# Fitting a minibinder to a bacterial monooxygenase

How do you grip a surface that is both greasy and charged? Our site, on the antibiotic biosynthesis monooxygenase from Novosphingobium sp., mixes aromatic and aliphatic side chains with arginine, lysine and glutamate. A binder must cover the nonpolar parts without stranding charges away from water.

Here is the target: MITYIAHMRVRRENSDAYKALIDEMAANVQAHEPGVVFYESFISDSDPEAWVVIEVYRDEAAFKAHWETDYIRPSVERTKPLIEEGSLEIRRYVSP

And here is our starting minibinder, 94 residues long: SEARKEVEEILEEYPAVKELADFLAEQFGENLVKMIKDGKADKVEGDKKFYAQMIAGYAKEFYRSESGEELSKEQEEELKKYIEDEQDKVVAAN

Every structure and every effect on binding that follows comes from computation, with no experiment behind it. At each step, a script makes a substitution in the incumbent, the best design so far, and we compare the two.

## Around the target's R73 and V76

We begin with E30→V in the binder's second helix, which is predicted to leave binding about the same. The glutamate only grazes the target's R73, and valine finds no lasting partner. The position seems peripheral, so we keep the incumbent.

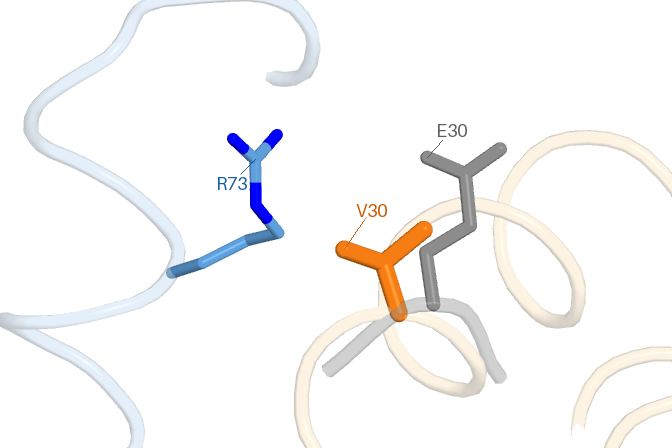
E30→V near the target's R73, with the old side chain gray, the new one orange and target residues blue, as in every close-up. Throughout, dashed lines are the polar contacts of just the one model drawn; the description keeps to bonds found in a majority of the models.

One turn away, Q27→Y underperforms badly in silico. Glutamine only brushes the target's W67 and R73, whereas tyrosine lies against I72 and R73 and hydrogen-bonds to the backbone of T69 and R73. But the binder's M54 loses the target's W67, so the ring may gain its contacts by disturbing the central fit. Glutamine stays.

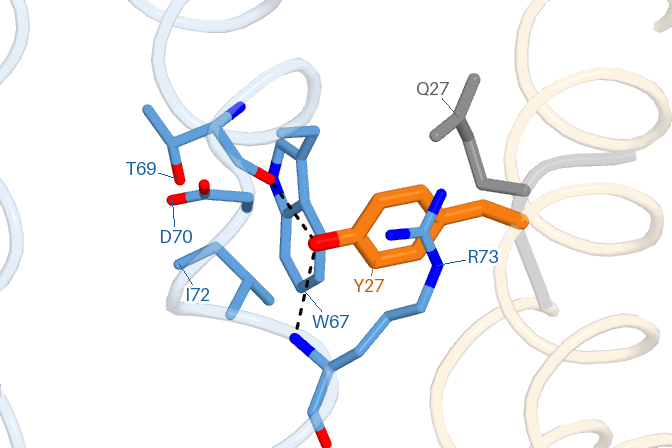
Q27→Y with the target's W67, T69, D70, I72 and R73.

In the third helix, Y51→F makes little computed difference. Both rings rest on the target's V76, and phenylalanine also reaches E77, while the binder's D47 eases off the target's K80. The hydroxyl looks dispensable, but a tie leaves tyrosine in place.

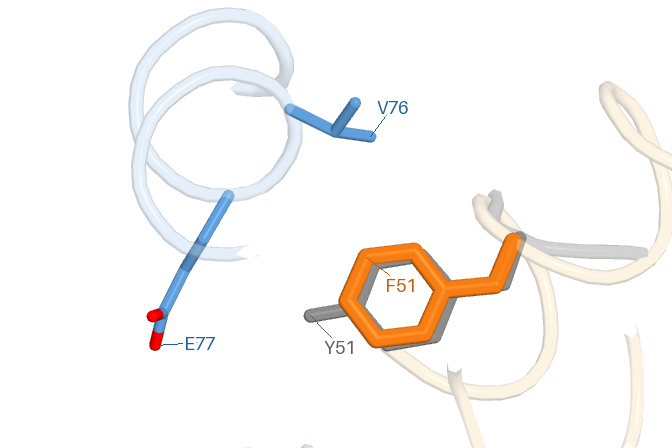
Y51→F with the target's V76 and E77.

Back at position 27, Q27→M performs on a par with the incumbent in silico. Methionine settles against the target's W67 and R73, with a backbone hydrogen bond to R73. A flexible chain apparently fits more easily than a rigid ring, yet offers no net advantage, and we leave it behind.

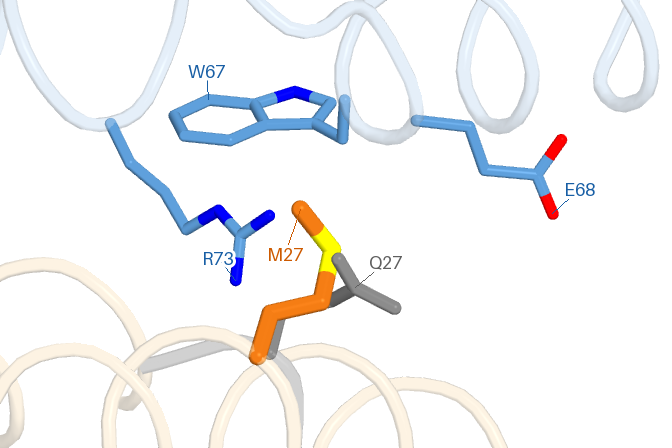
Q27→M with the target's W67, E68 and R73.

## The target's terminal strand and the K80 region

E61→M is predicted to diminish binding sharply. The binder's glutamate lies along the target's I90, R91 and R92 and hydrogen-bonds to the R92 backbone. With methionine, the complex cannot be modelled reliably, so we have no new contacts to interpret. Plausibly, this arginine-rich strand needs the carboxylate, and we retain it.

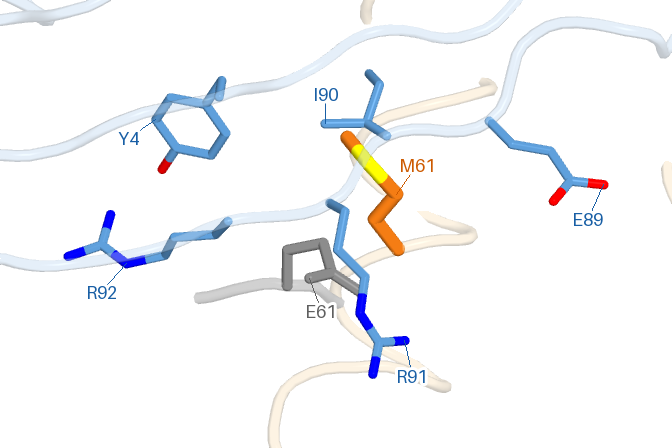
E61→M, laid onto the earlier design's pose, with the target's Y4, E89, I90, R91 and R92.

R64→I, a turn further along, underperforms in silico and is dropped. The binder's arginine sits against the target's R91, despite their shared positive charge, and hydrogen-bonds to the backbone of R92. Isoleucine holds neither, and the salt bridge from the binder's E70 to the target's R91 disappears too.

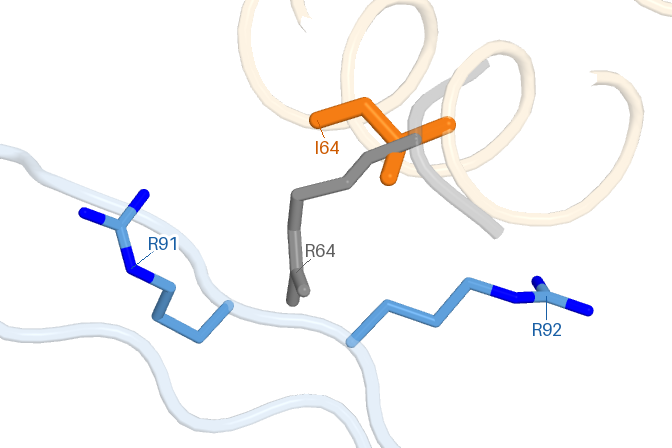
R64→I with the target's R91 and R92.

With F50→I, binding is predicted to diminish greatly. The binder's phenylalanine spans the target's K80 and I83, while isoleucine reaches only K80. The binder's R64 also loses its hydrogen bond to the target. A shorter, branched side chain may seat this helix less well, so the ring stays.

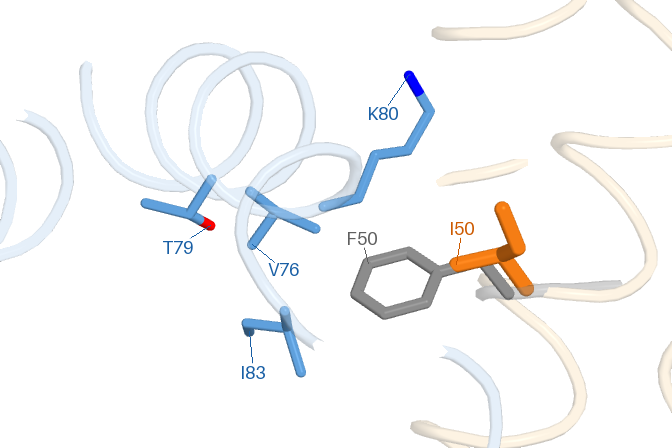
F50→I with the target's V76, T79, K80 and I83.

R64→M underperforms in silico as well. Though longer than isoleucine, methionine likewise makes no persistent contact, and the binder's E70 again loses its salt bridge. A new one, from the binder's E19 to the target's K64, does not compensate. We keep arginine, whose polar tip seems to repay the cost of neighbouring a positive charge.

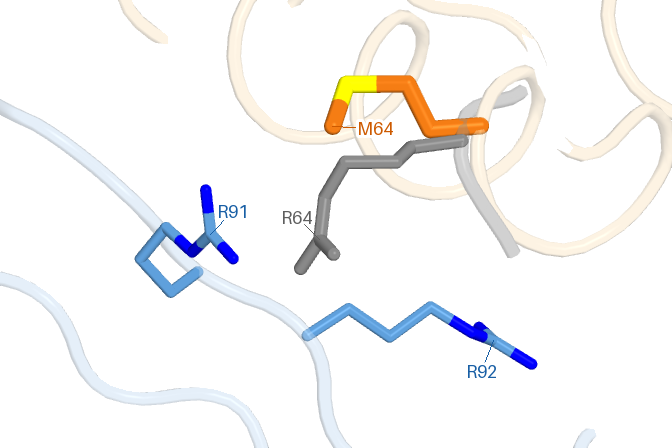
R64→M with the target's R91 and R92.

## Around the target's E77, with returns to the strand

Next, D47→Y is predicted to boost binding, and it gives us a new incumbent. The binder's aspartate forms a salt bridge with the target's K80 but sits close to the negative E77. Tyrosine gives up both the attraction and the repulsion, laying its ring against both side chains. The binder's Y51 also reaches the target's E77, though F50 slips off I83. Covering the carbon portions of these charged residues appears to be worth more than the salt bridge.

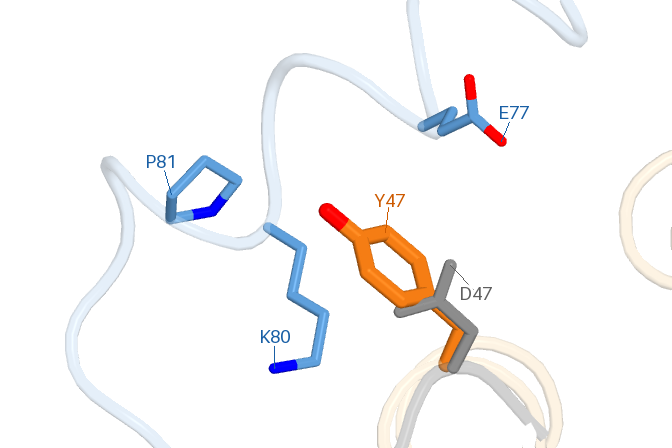
D47→Y with the target's E77, K80 and P81.

In a binder loop, E70→D leaves predicted binding essentially unchanged, and we keep glutamate. The shorter aspartate loses the salt bridge to the target's R91. That bridge therefore seems to contribute little, and its loss alone is unlikely to explain the results at binder position 64.

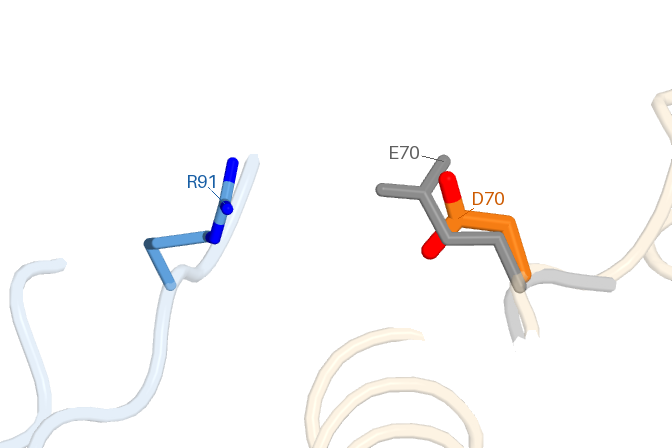
E70→D with the target's R91.

N31→H outperforms the incumbent in silico and takes its place, carrying Y47 along. Asparagine touches the target's R73 and hydrogen-bonds to its backbone. Histidine lies against R73 and P74 and hydrogen-bonds to E77.

The target's E77 also gains a contact with the binder's M35, a salt bridge with its K40 and a backbone hydrogen bond with its Y47. Meanwhile, the binder's Y51 releases the target's E77, and Q53 releases G86. The gain probably reflects this whole rearrangement around a ring that can both cover surface and donate a hydrogen bond.

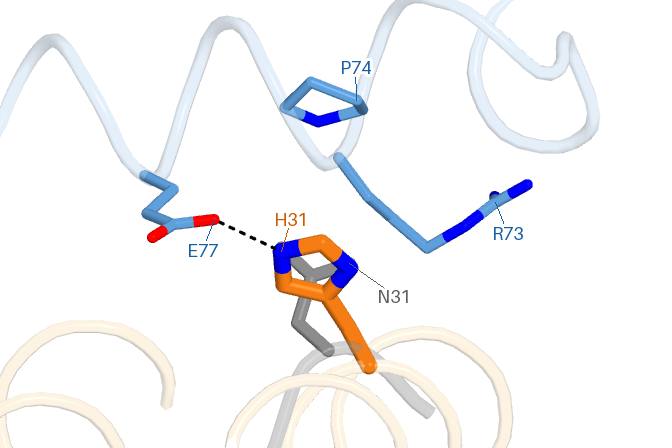
N31→H with the target's R73, P74 and E77.

On this new background, K40→M is predicted to diminish binding markedly. The binder's lysine pairs with the target's E77, which methionine scarcely reaches. The binder's H31 also loses the target's P74, and M35 loses E77. This salt bridge appears to organize its neighbours, so lysine remains.

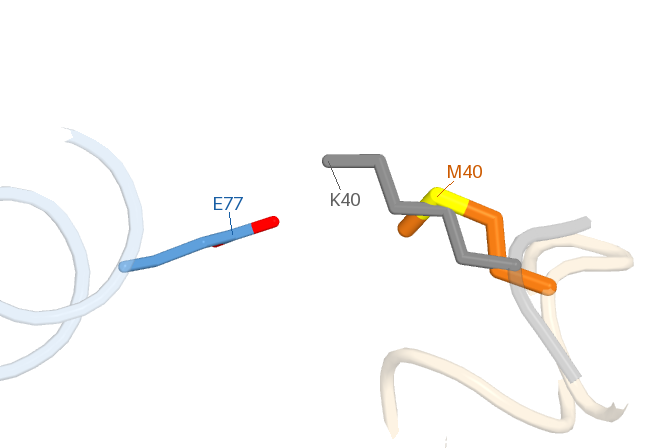
K40→M with the target's E77.

F62→H comes out level in silico. The binder's phenylalanine leans on the target's R92, and histidine hydrogen-bonds to it instead, while the binder's K60 gains a salt bridge to the target's E89. Either ring seems acceptable, and the incumbent stands.

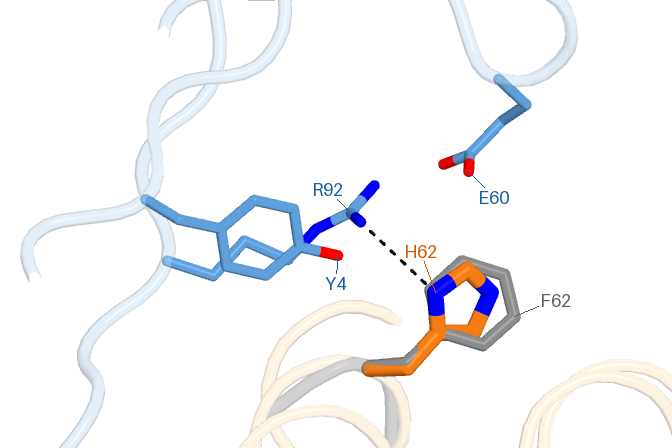
F62→H with the target's Y4, E60 and R92.

Y47→I underperforms by a wide margin in silico. Tyrosine's contacts with the target's E77 and K80 vanish, including the backbone hydrogen bond, and isoleucine touches G86 instead. The binder's R64 and S65 also lose contacts with the terminal strand, suggesting a shifted pose. Removing the original negative charge is apparently not enough, and we keep tyrosine for its likely advantages of reach and hydrogen bonding.

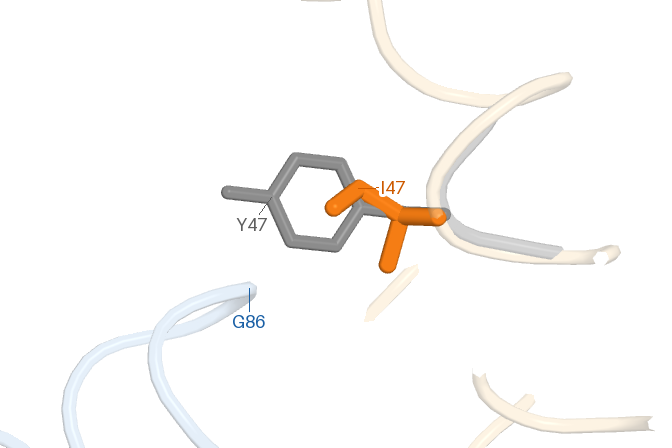
Y47→I with the target's G86, the old binder laid onto the new pose.

## The patch around the target's W67

For F28→V, the prediction is greatly diminished binding. The binder's phenylalanine nestles among the target's W67, R73 and V76, while valine only skims W67 and R73. The binder's F23 loses the target's W67, and its Q27 and Y58 lose hydrogen bonds to R73 and E55, respectively. The ring probably steadies this whole patch, and it stays.

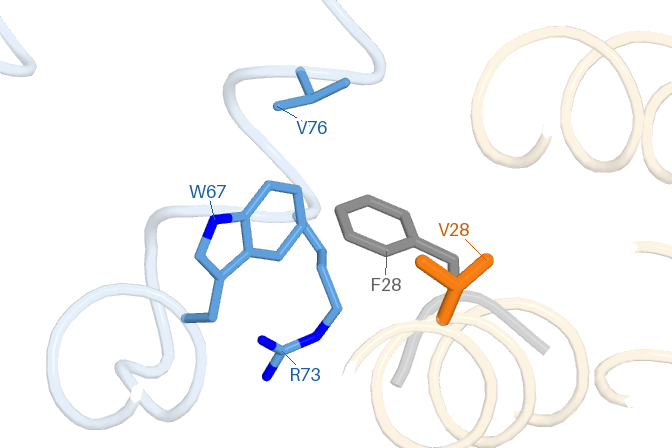
F28→V with the target's W67, R73 and V76.

F23→L has no appreciable effect on predicted binding. The binder's phenylalanine touches the target's K64, W67 and E68, and leucine keeps only K64. We retain the ring, but notice that contacts with the same tryptophan can differ greatly in apparent value.

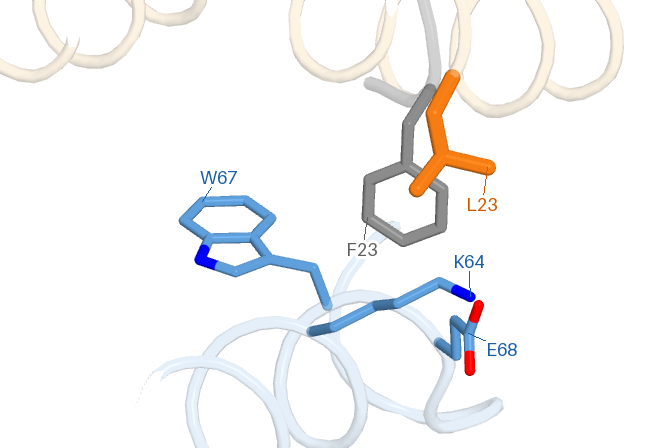
F23→L with the target's K64, W67 and E68.

M54→Y underperforms heavily in silico and is rejected. Both side chains meet the target's W67, V76 and L88, and elsewhere the binder's M35 loses the target's E77. These contacts do not explain so large a drop. Perhaps a rigid, hydroxyl-bearing ring fits poorly where methionine can bend.

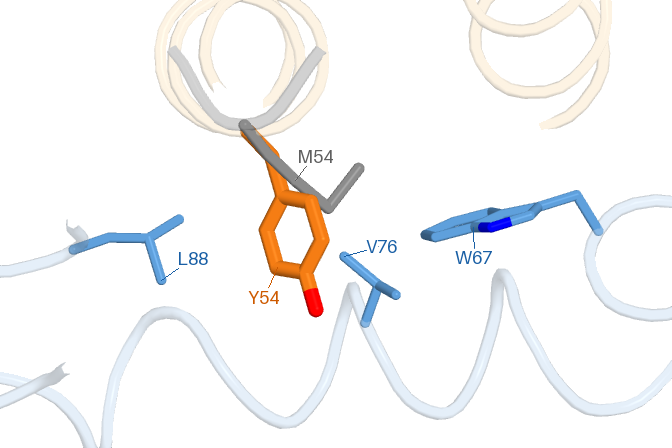
M54→Y with the target's W67, V76 and L88.

## What this surface asks of a binder

The best design overall is D47→Y + N31→H. It outperforms the starting minibinder in silico, and its interface is modelled with confidence.

Its sequence is: SEARKEVEEILEEYPAVKELADFLAEQFGEHLVKMIKDGKADKVEGYKKFYAQMIAGYAKEFYRSESGEELSKEQEEELKKYIEDEQDKVVAAN

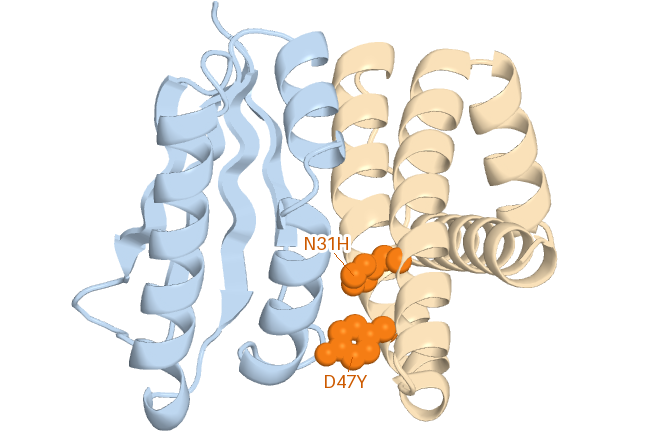
The final complex, with the target pale blue, the binder pale orange and the side chains that differ from the start as orange spheres.

Over the target's nonpolar centre, the predictions favor phenylalanine at binder position 28 and flexible methionine at 54, with another phenylalanine at 50 reaching toward the target's K80 and I83. The binder's Y58 also contacts the target's Y4, F63, W67 and I90, although no step tests it.

Around the target's E77, they favor rings that can hydrogen-bond, tyrosine at binder position 47 and histidine at 31, supported by a positive lysine at 40. Along the target's terminal strand, they favor the binder's glutamate at 61 and arginine at 64. Binder positions 23, 30, 51, 62 and 70 tolerate the alternatives tried.

The predictions argue against small, branched side chains at binder positions 28, 47 and 50, against tyrosine at 27 or 54, and against nonpolar replacements at 40, 61 and 64. What they favor is a closely fitted nonpolar centre, bordered by polar groups that reach the target's charges and backbone.